# Shaping a nanobody against a chalcone isomerase domain

Target, a chalcone isomerase domain-containing protein from Pseudomonadaceae: MKPLALFMTLILALPATASPSSLTLFGEGTASYLLVRVYDARLYAPAQTPVDRLLDQHTPRRLSLEYRVAIDRADIETAAWRTLERQHDSTRLAALRPAIDQLHGAMQSVQPGDRYLLEYQGDGTLELYFNEQPVIRLQNPELAEVYFGIWLGEPPLSPRLRAQLIGRR

Starting nanobody: QVKLEESGGGLVQAGGSLRLSCAASGRISSSDDAGWFRQTPGKERELVAAIIPILLIPHYADSVKGRFTISRDNAKSTVYLQMNSLKPEDTAVYYCAANEDNGKPAYWGPGTQVTVSS

The two are predicted to dock like this:
Amino acid sequence: MKPLALFMTLILALPATASPSSLTLFGEGTASYLLVRVYDARLYAPAQTPVDRLLDQHTPRRLSLEYRVAIDRADIETAAWRTLERQHDSTRLAALRPAIDQLHGAMQSVQPGDRYLLEYQGDGTLELYFNEQPVIRLQNPELAEVYFGIWLGEPPLSPRLRAQLIGRR
Amino acid sequence: QVKLEESGGGLVQAGGSLRLSCAASGRISSSDDAGWFRQTPGKERELVAAIIPILLIPHYADSVKGRFTISRDNAKSTVYLQMNSLKPEDTAVYYCAANEDNGKPAYWGPGTQVTVSS
């Protein structure tokens, strides 16, 4: 006689790979030029993150941009490069050029209401979303430091926007 | 150091046209932001029109769209505002402004009066 053993297989539901669930709204502001509102920005990071740790390669973070105006992709790239060139020497930027070109190659022109989301997982994973659609995923912790530095580094793209993103914790 | 001077203001009948000029004593390059603001007594300055290189086209206040045109002549370091179909509510002091510091214009002209009679 064979005993009938009922094996209940516990299926562990693996969590979908997603952004860290512990991120909270760190700060928000509006990018303006001559009082023309260009986009609204929101920064998410772990609660109580010190400002000087926001660009740390182990700190997860998310930046959401909602555009209020139409901007051609080439102009988005130009603004990014102008800022990066003010922040970093040419040797560092040359080393990152292939990764920056990959990131920019995934971008497209924006219309009012379009959204970009830049997300860093804290483990080297950098992701870009356009209107909630993933458009690129890169494994590059240095790129994540440098590219978020456009908004959070020194001198930033917009000193006023940086202050709004970090100044009310 | 940049100095801005407006000219071309004056008195005009409703429906008429004026062209404002803003001359820079320093250089205003094609990469600089430039714009026109206006102010009526008792109100804050409001943006009228701007050339912002990151934008696809010039920006205009809703109240002037289709009637006003901003342009720039880099060779002359001059910014223009062509004002057509003028209305009495366009009466204001018009200011040229350039560049940005912390979300606000870094340089201002002294202003020029535009008066539109009904």

The target site combines a hydrophobic strand-and-loop segment (Tyr33, Leu34, Leu35, Val36, Val38), a helical face from Asp75 to Arg86, and stretches around Ile71 and Leu157. Initially, binder Asp33, Phe37 and Pro105 meet target Leu34 or Leu35, while the binder's CDR2 loop reaches from target Tyr33 across to Ile71 and Ala79.

All structures and outcomes here are computed, with effects on binding assessed from models of the complex rather than measured. Numbering is sequential along each chain, not by an antibody scheme, and edits always refer to the binder.

## CDR3 and its neighbours at the target's strands

What does Pro53Ile/Asn99Gln/Lys104Pro do to the starting design?

Prediction: The combination is damaging. Of the original residues, only Asn99 even grazes the target, at Leu34. The variant has no reliable modelled placement, so contacts cannot explain the loss.

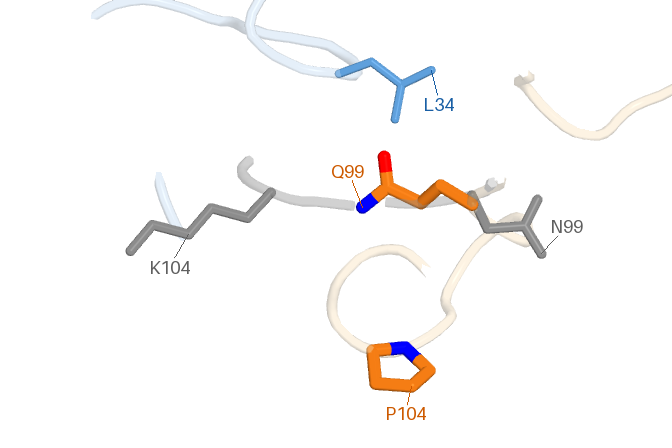
Asn99Gln/Lys104Pro overlaid on the earlier pose near target Leu34, with old side chains gray, new ones orange and target residues blue. Here and below, any dashes link polar atoms that lie close in one sampled model; the text follows the consensus of the predictions, so the two can differ.

How does Asp33Asn/Leu56Val/Lys104Pro compare with the start?

Prediction: It is advantageous and becomes the running best. Binder Asn33 keeps target Leu34 and adds Tyr33, perhaps because a neutral amide suits this hydrophobic patch better than a charge. Binder Val56 gains contact with target Asp75, and unedited Asp101 now hydrogen-bonds to target Ser158 and the Arg160 backbone. No edit can be credited alone.

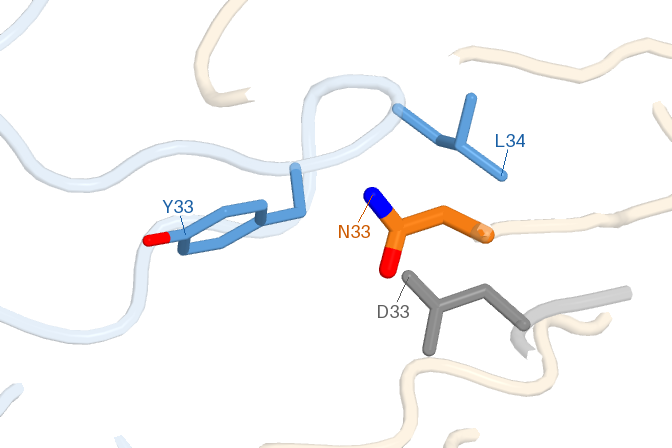
Asp33Asn beside target Tyr33 and Leu34.

What follows from Asn102Trp/Pro104Asp?

Prediction: This pair is strongly damaging. Binder Asn102 hydrogen-bonds to the target backbone at Thr30 and Ser32. Tryptophan trades those bonds for others and packs more widely, while Asp104 forms a salt bridge with target Arg160. However, binder Asp101 loses its hydrogen bonds, which may outweigh the gains.

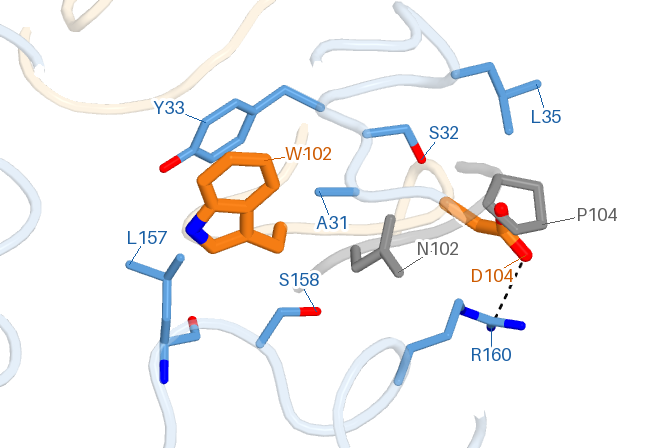
Asn102Trp/Pro104Asp among target Tyr33, Leu35, Leu157 and Arg160.

How does Ile52Val/Ile54Pro/Gly103Trp fare?

Prediction: The effect is severely damaging, with no dependable pose. In the running best, both isoleucines rest against target Tyr33, and Gly103 makes backbone hydrogen bonds with target Ser32 and Leu34. Reduced CDR2 packing or crowding by tryptophan could be responsible.

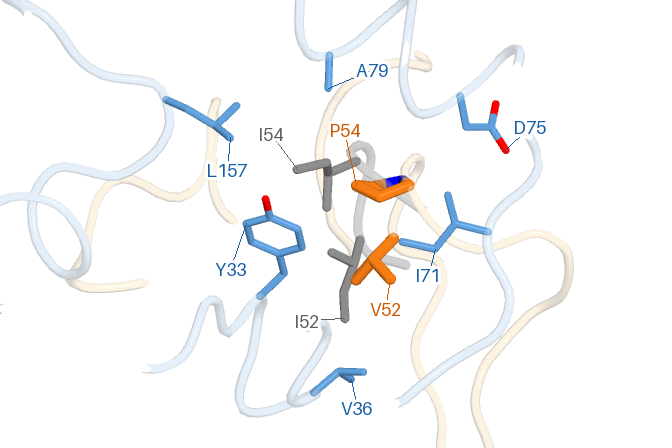
Ile52Val/Ile54Pro near target Tyr33, Val36, Ala79 and Leu157.

What about Asn99Tyr/Asn102Gln/Pro105Trp?

Prediction: These edits are highly damaging, and the complex becomes uncertain. Binder Asn99 and Pro105 originally lie against target Leu34, with Asn102 bonded to the target backbone. Every replacement is larger, suggesting limited room.

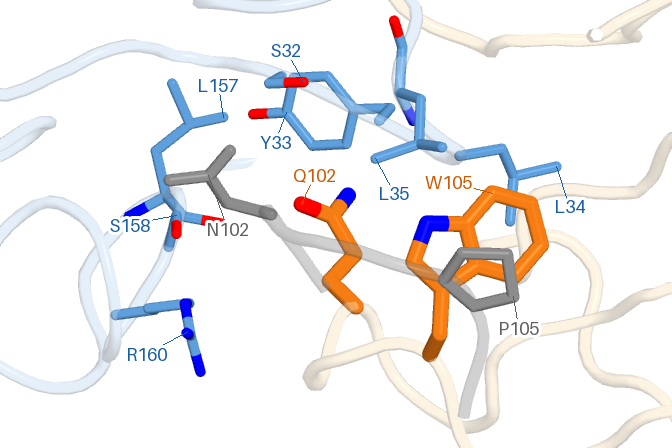
Asn102Gln/Pro105Trp overlaid on the earlier pose near target Tyr33, Leu34 and Leu35.

What is expected of Asn99Phe/Asp101Ala/Asn102Ala?

Prediction: It is strongly damaging, and no convincing pose emerges. Alanines cannot supply the side-chain hydrogen bonds of binder Asp101 and Asn102, though phenylalanine beside target Leu34 may also contribute.

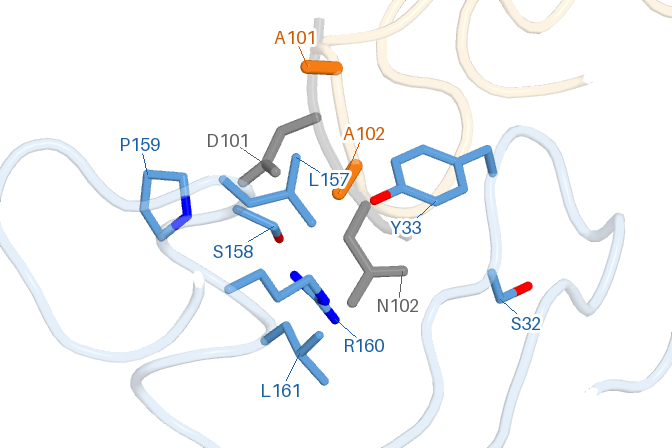
Asp101Ala/Asn102Ala overlaid on the earlier pose near target Ser32, Ser158 and Arg160.

Where does Pro53Ile/Asn102Ser lead?

Prediction: Strongly advantageous, this pair is carried forward. Binder Pro53 only brushes target Arg82, whereas Ile53 bonds to it through the backbone and packs against target Tyr33. Binder Ser102 gives up asparagine's bonds to the target backbone for one to Ser158, and binder Asp101 settles against target Pro159 and Arg160. Either loop, or both, could supply the gain.

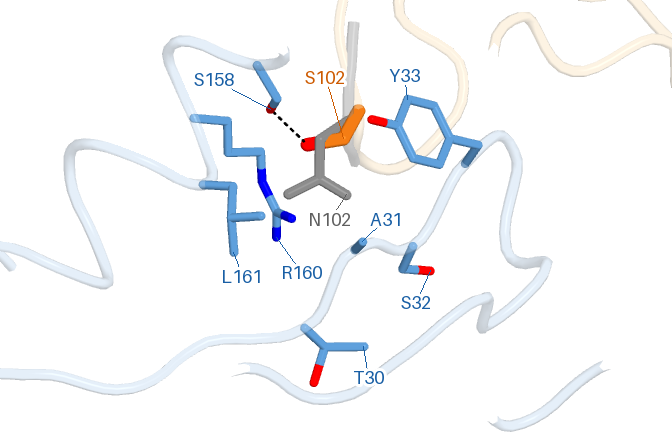
Asn102Ser among target Ser32, Tyr33 and Ser158.

## CDR2 and CDR3 around target Tyr33

How does the design respond to Ile54Leu/Ala98Ser/Gly103Pro?

Prediction: The variant is severely damaging and cannot be placed reliably. Proline lacks an amide hydrogen and restricts the backbone, so it plausibly disrupts Gly103's pairing with target Ser32 and Leu34. The other edits are not excluded.

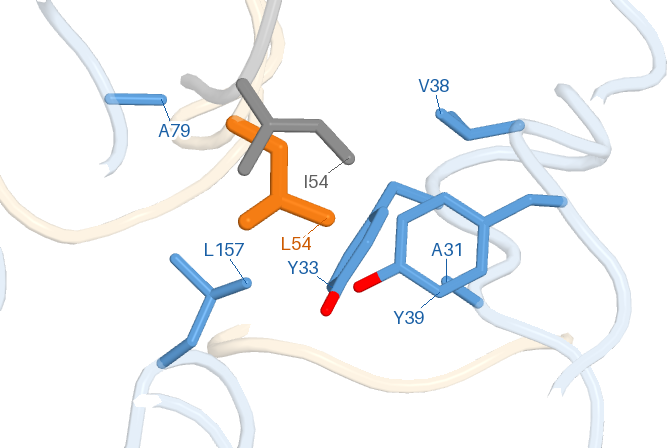
Ile54Leu near target Tyr33, Val38 and Leu157.

What happens with Ile52Leu/Ser102Thr/Pro104His?

Prediction: Together they are strongly damaging. Leu52 and Thr102 keep their predecessors' partners, and His104 adds a hydrogen bond to target Arg160. Yet binder Asn33, Ile54 and Leu55 lose target Tyr33, Leu157 and Val38, respectively, suggesting that local gains disturb the wider fit.

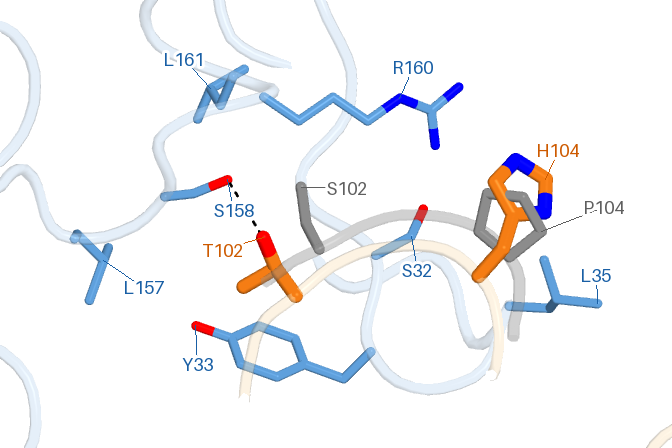
Ser102Thr/Pro104His near target Tyr33, Leu35, Ser158 and Arg160.

How does Ala34Thr/Ile54Leu compare?

Prediction: It is damaging. Binder residue 34 still only skims target Leu34, and Leu54 retains target Tyr33, Val38 and Leu157. Neighbouring binder Leu55 loses target Val38, a possible but incomplete explanation.

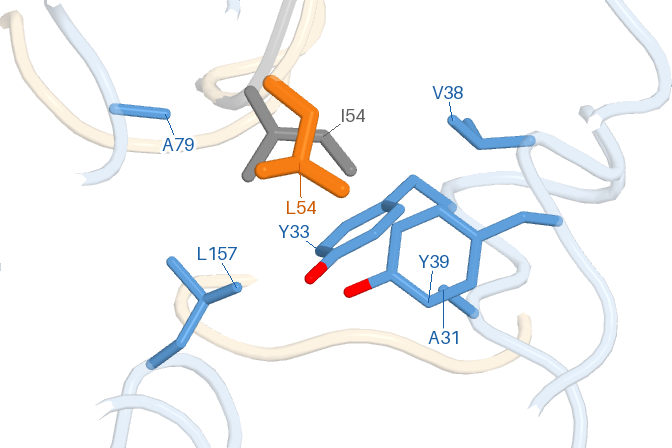
Ile54Leu beside target Tyr33, Val38 and Leu157.

What does Asn99Gln/Gly103Ser do?

Prediction: The result is heavily damaging. Gln99 gains a hydrogen bond to the target's Leu34 backbone, but Ser103 loses glycine's backbone pairing. Binder Asp101 also releases target Arg160, and binder Pro105 leaves target Leu34, as though CDR3 has shifted.

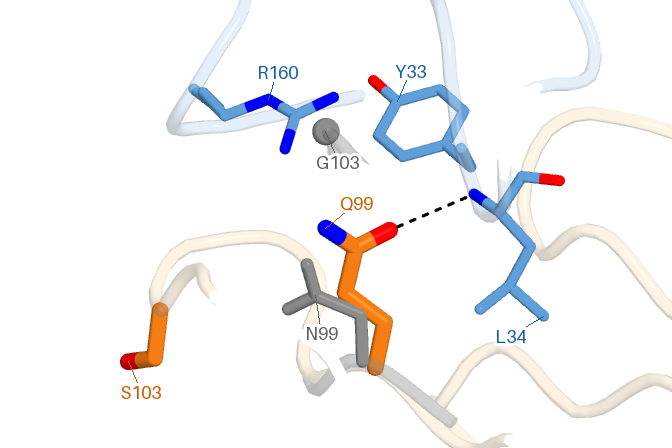
Asn99Gln/Gly103Ser near target Tyr33, Leu34 and Arg160, with the old binder overlaid on the new pose.

## The target helix and the surrounding loops

What comes of Leu55Gly/Ile57Leu?

Prediction: The pair is advantageous and joins the running best. Gly55 surrenders leucine's packing on target Val38 and Ile71, but binder Ile53 picks up the former and Leu57 the latter. Binder Ile54 exchanges target Tyr33 and Val38 for packing and a backbone hydrogen bond with Arg82. Glycine's flexibility may permit this rearrangement.

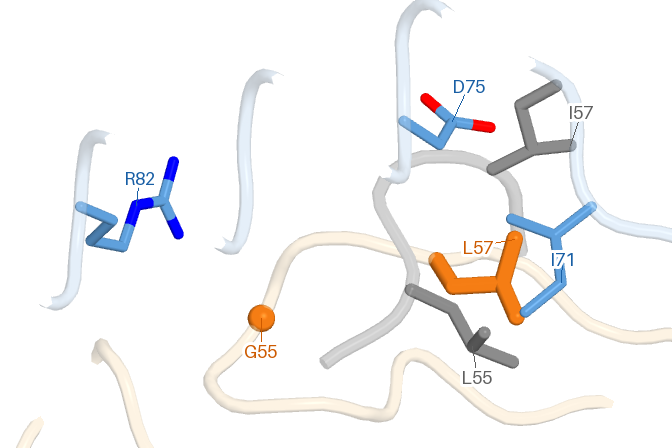
Leu55Gly/Ile57Leu near target Ile71, Asp75 and Arg82, with the old binder overlaid on the new pose.

How does Val56Trp/Gly103Ser perform?

Prediction: It is strongly damaging. Tryptophan reaches the same target residues as valine: Asp75, Thr78, Ala79 and Arg82. Meanwhile Ser103 loses the backbone pairing, and binder Leu57 leaves target Ile71. Either edit could be at fault.

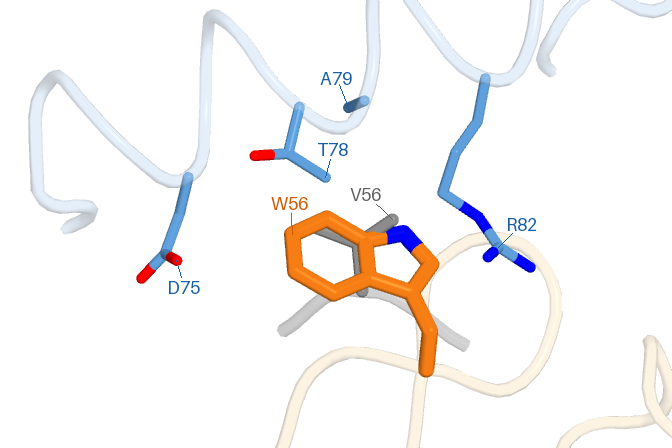
Val56Trp against target Asp75, Thr78, Ala79 and Arg82.

What is the effect of Ile54Leu/Asp101Phe/Ser102Thr?

Prediction: This set is severely damaging. Phe101 retains only target Pro159, and neither it nor Thr102 hydrogen-bonds to target Ser158. Losing this polar network is a likely cause, although Leu54 also loses packing on target Arg82.

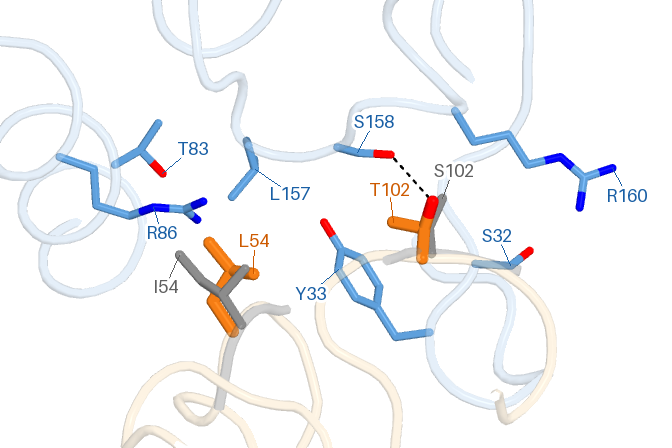
Ile54Leu/Ser102Thr near target Tyr33, Leu157 and Ser158.

How about Gly55Arg/Leu57Met?

Prediction: The edits are highly damaging. Met57 preserves contact with target Ile71. Arg55 makes a backbone hydrogen bond to target Arg82 but brings two positive charges together, so repulsion or lost flexibility may explain the result.

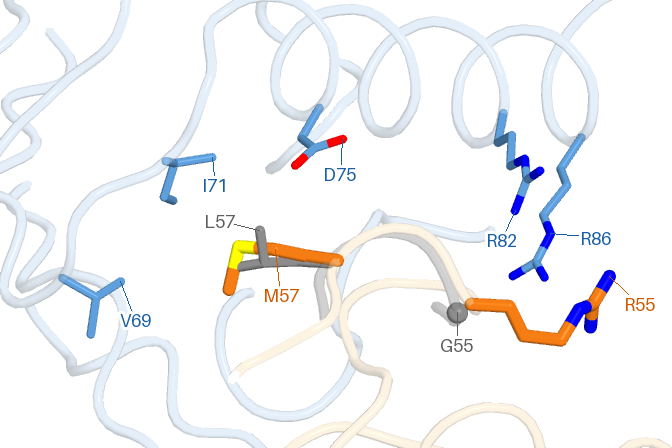
Gly55Arg/Leu57Met near target Ile71 and Arg82.

What results from Gly35Ala/Leu57Lys/Ala98Pro?

Prediction: The outcome is strongly damaging, leaving no trustworthy pose. Lysine puts a charge where leucine meets hydrophobic target Ile71. Binder Gly35 and Ala98 scarcely reach the target, so their replacement might instead disturb the nanobody's own structure.

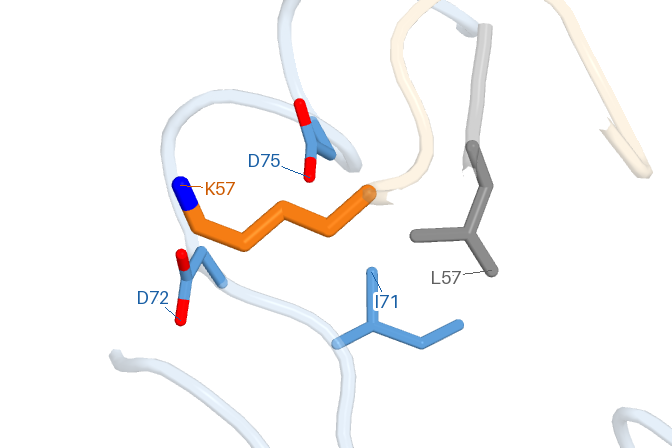
Leu57Lys overlaid on the earlier pose near target Ile71, Asp72 and Asp75.

Where does Pro58Lys/Gly103Ser/Pro105Lys stand?

Prediction: It is tolerated, with essentially no change, and is not carried forward. Ser103 loses the backbone pairing, Lys105 loses target Leu34 and Leu35, and Lys58 makes no lasting contact. New packing by binder His59 on target Val69, and by binder Ala97 and Asn99 on target Leu34, may compensate.

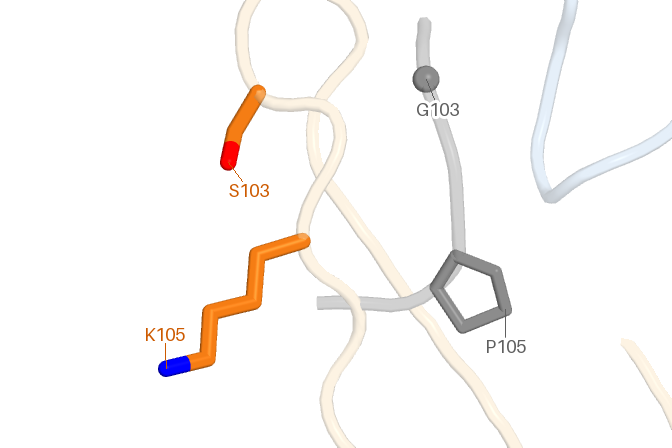
Gly103Ser/Pro105Lys, with the old binder overlaid on the new pose and no target residue near enough to draw.

What does Ser30Val/Ala34Thr/Ile54Leu bring?

Prediction: The combination is advantageous and is kept. Leu54 retains target Arg82 and Leu157 and adds Thr83, while binder Leu47 loses target Val36. Val30 and Thr34 make little or no contact. Ala34Thr/Ile54Leu is damaging in the earlier design, so the reversal may reflect the rearranged CDR2, the added Val30, or both.

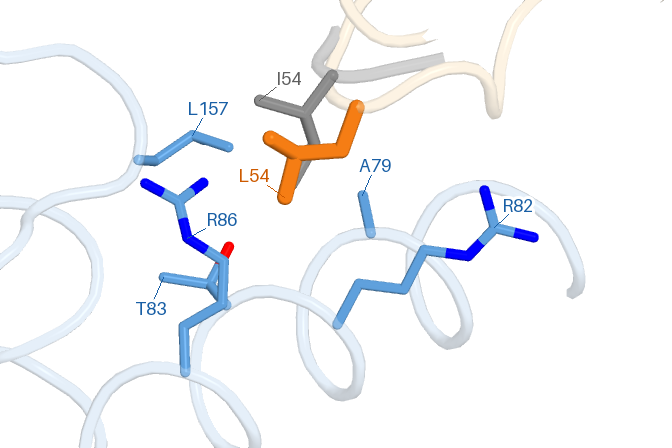
Ile54Leu among target Arg82, Thr83 and Leu157.

## The whole interface

The overall best design, predicted to be strongly advantageous over the start: QVKLEESGGGLVQAGGSLRLSCAASGRISVSDNTGWFRQTPGKERELVAAIIILGVLPHYADSVKGRFTISRDNAKSTVYLQMNSLKPEDTAVYYCAANEDSGPPAYWGPGTQVTVSS

It carries Ser30Val/Asp33Asn/Ala34Thr/Pro53Ile/Ile54Leu/Leu55Gly/Leu56Val/Ile57Leu/Asn102Ser/Lys104Pro. Its interface is modelled confidently, although binder Arg72 sits near the like-charged target Arg82.

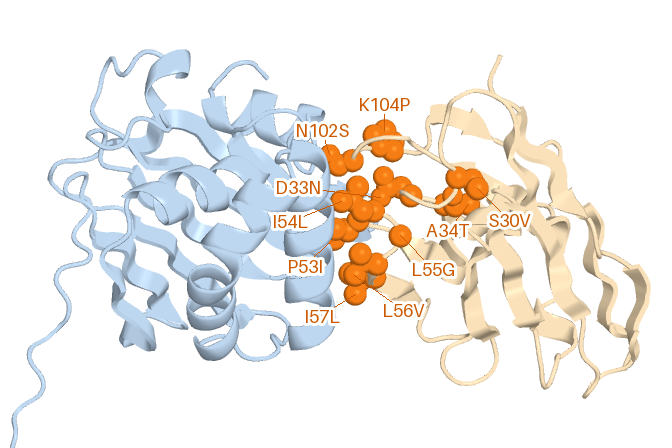
The final complex, with the target pale blue, the binder pale orange and changed side chains as orange spheres.

The predictions favor a largely aliphatic CDR2: Ile52 and Ile53 on target Tyr33, Leu54 and Val56 against the helix, and Leu57 on target Ile71, with flexible Gly55 in between. Binder Asn33, Phe37 and Pro105 surround target Leu34 with uncharged side chains.

In CDR3, they favor small hydrogen-bonding residues, with Asp101 and Ser102 engaging target Ser158 and Gly103 pairing with the target backbone. Serine at binder position 103 is tolerated in only one combination.

They disfavor variants with bulky residues at binder positions 101 to 103, or positive charges at 55 or 57, although these edits always come with others. An added contact often fails to help when existing ones are lost, so each edit needs judging across the whole interface.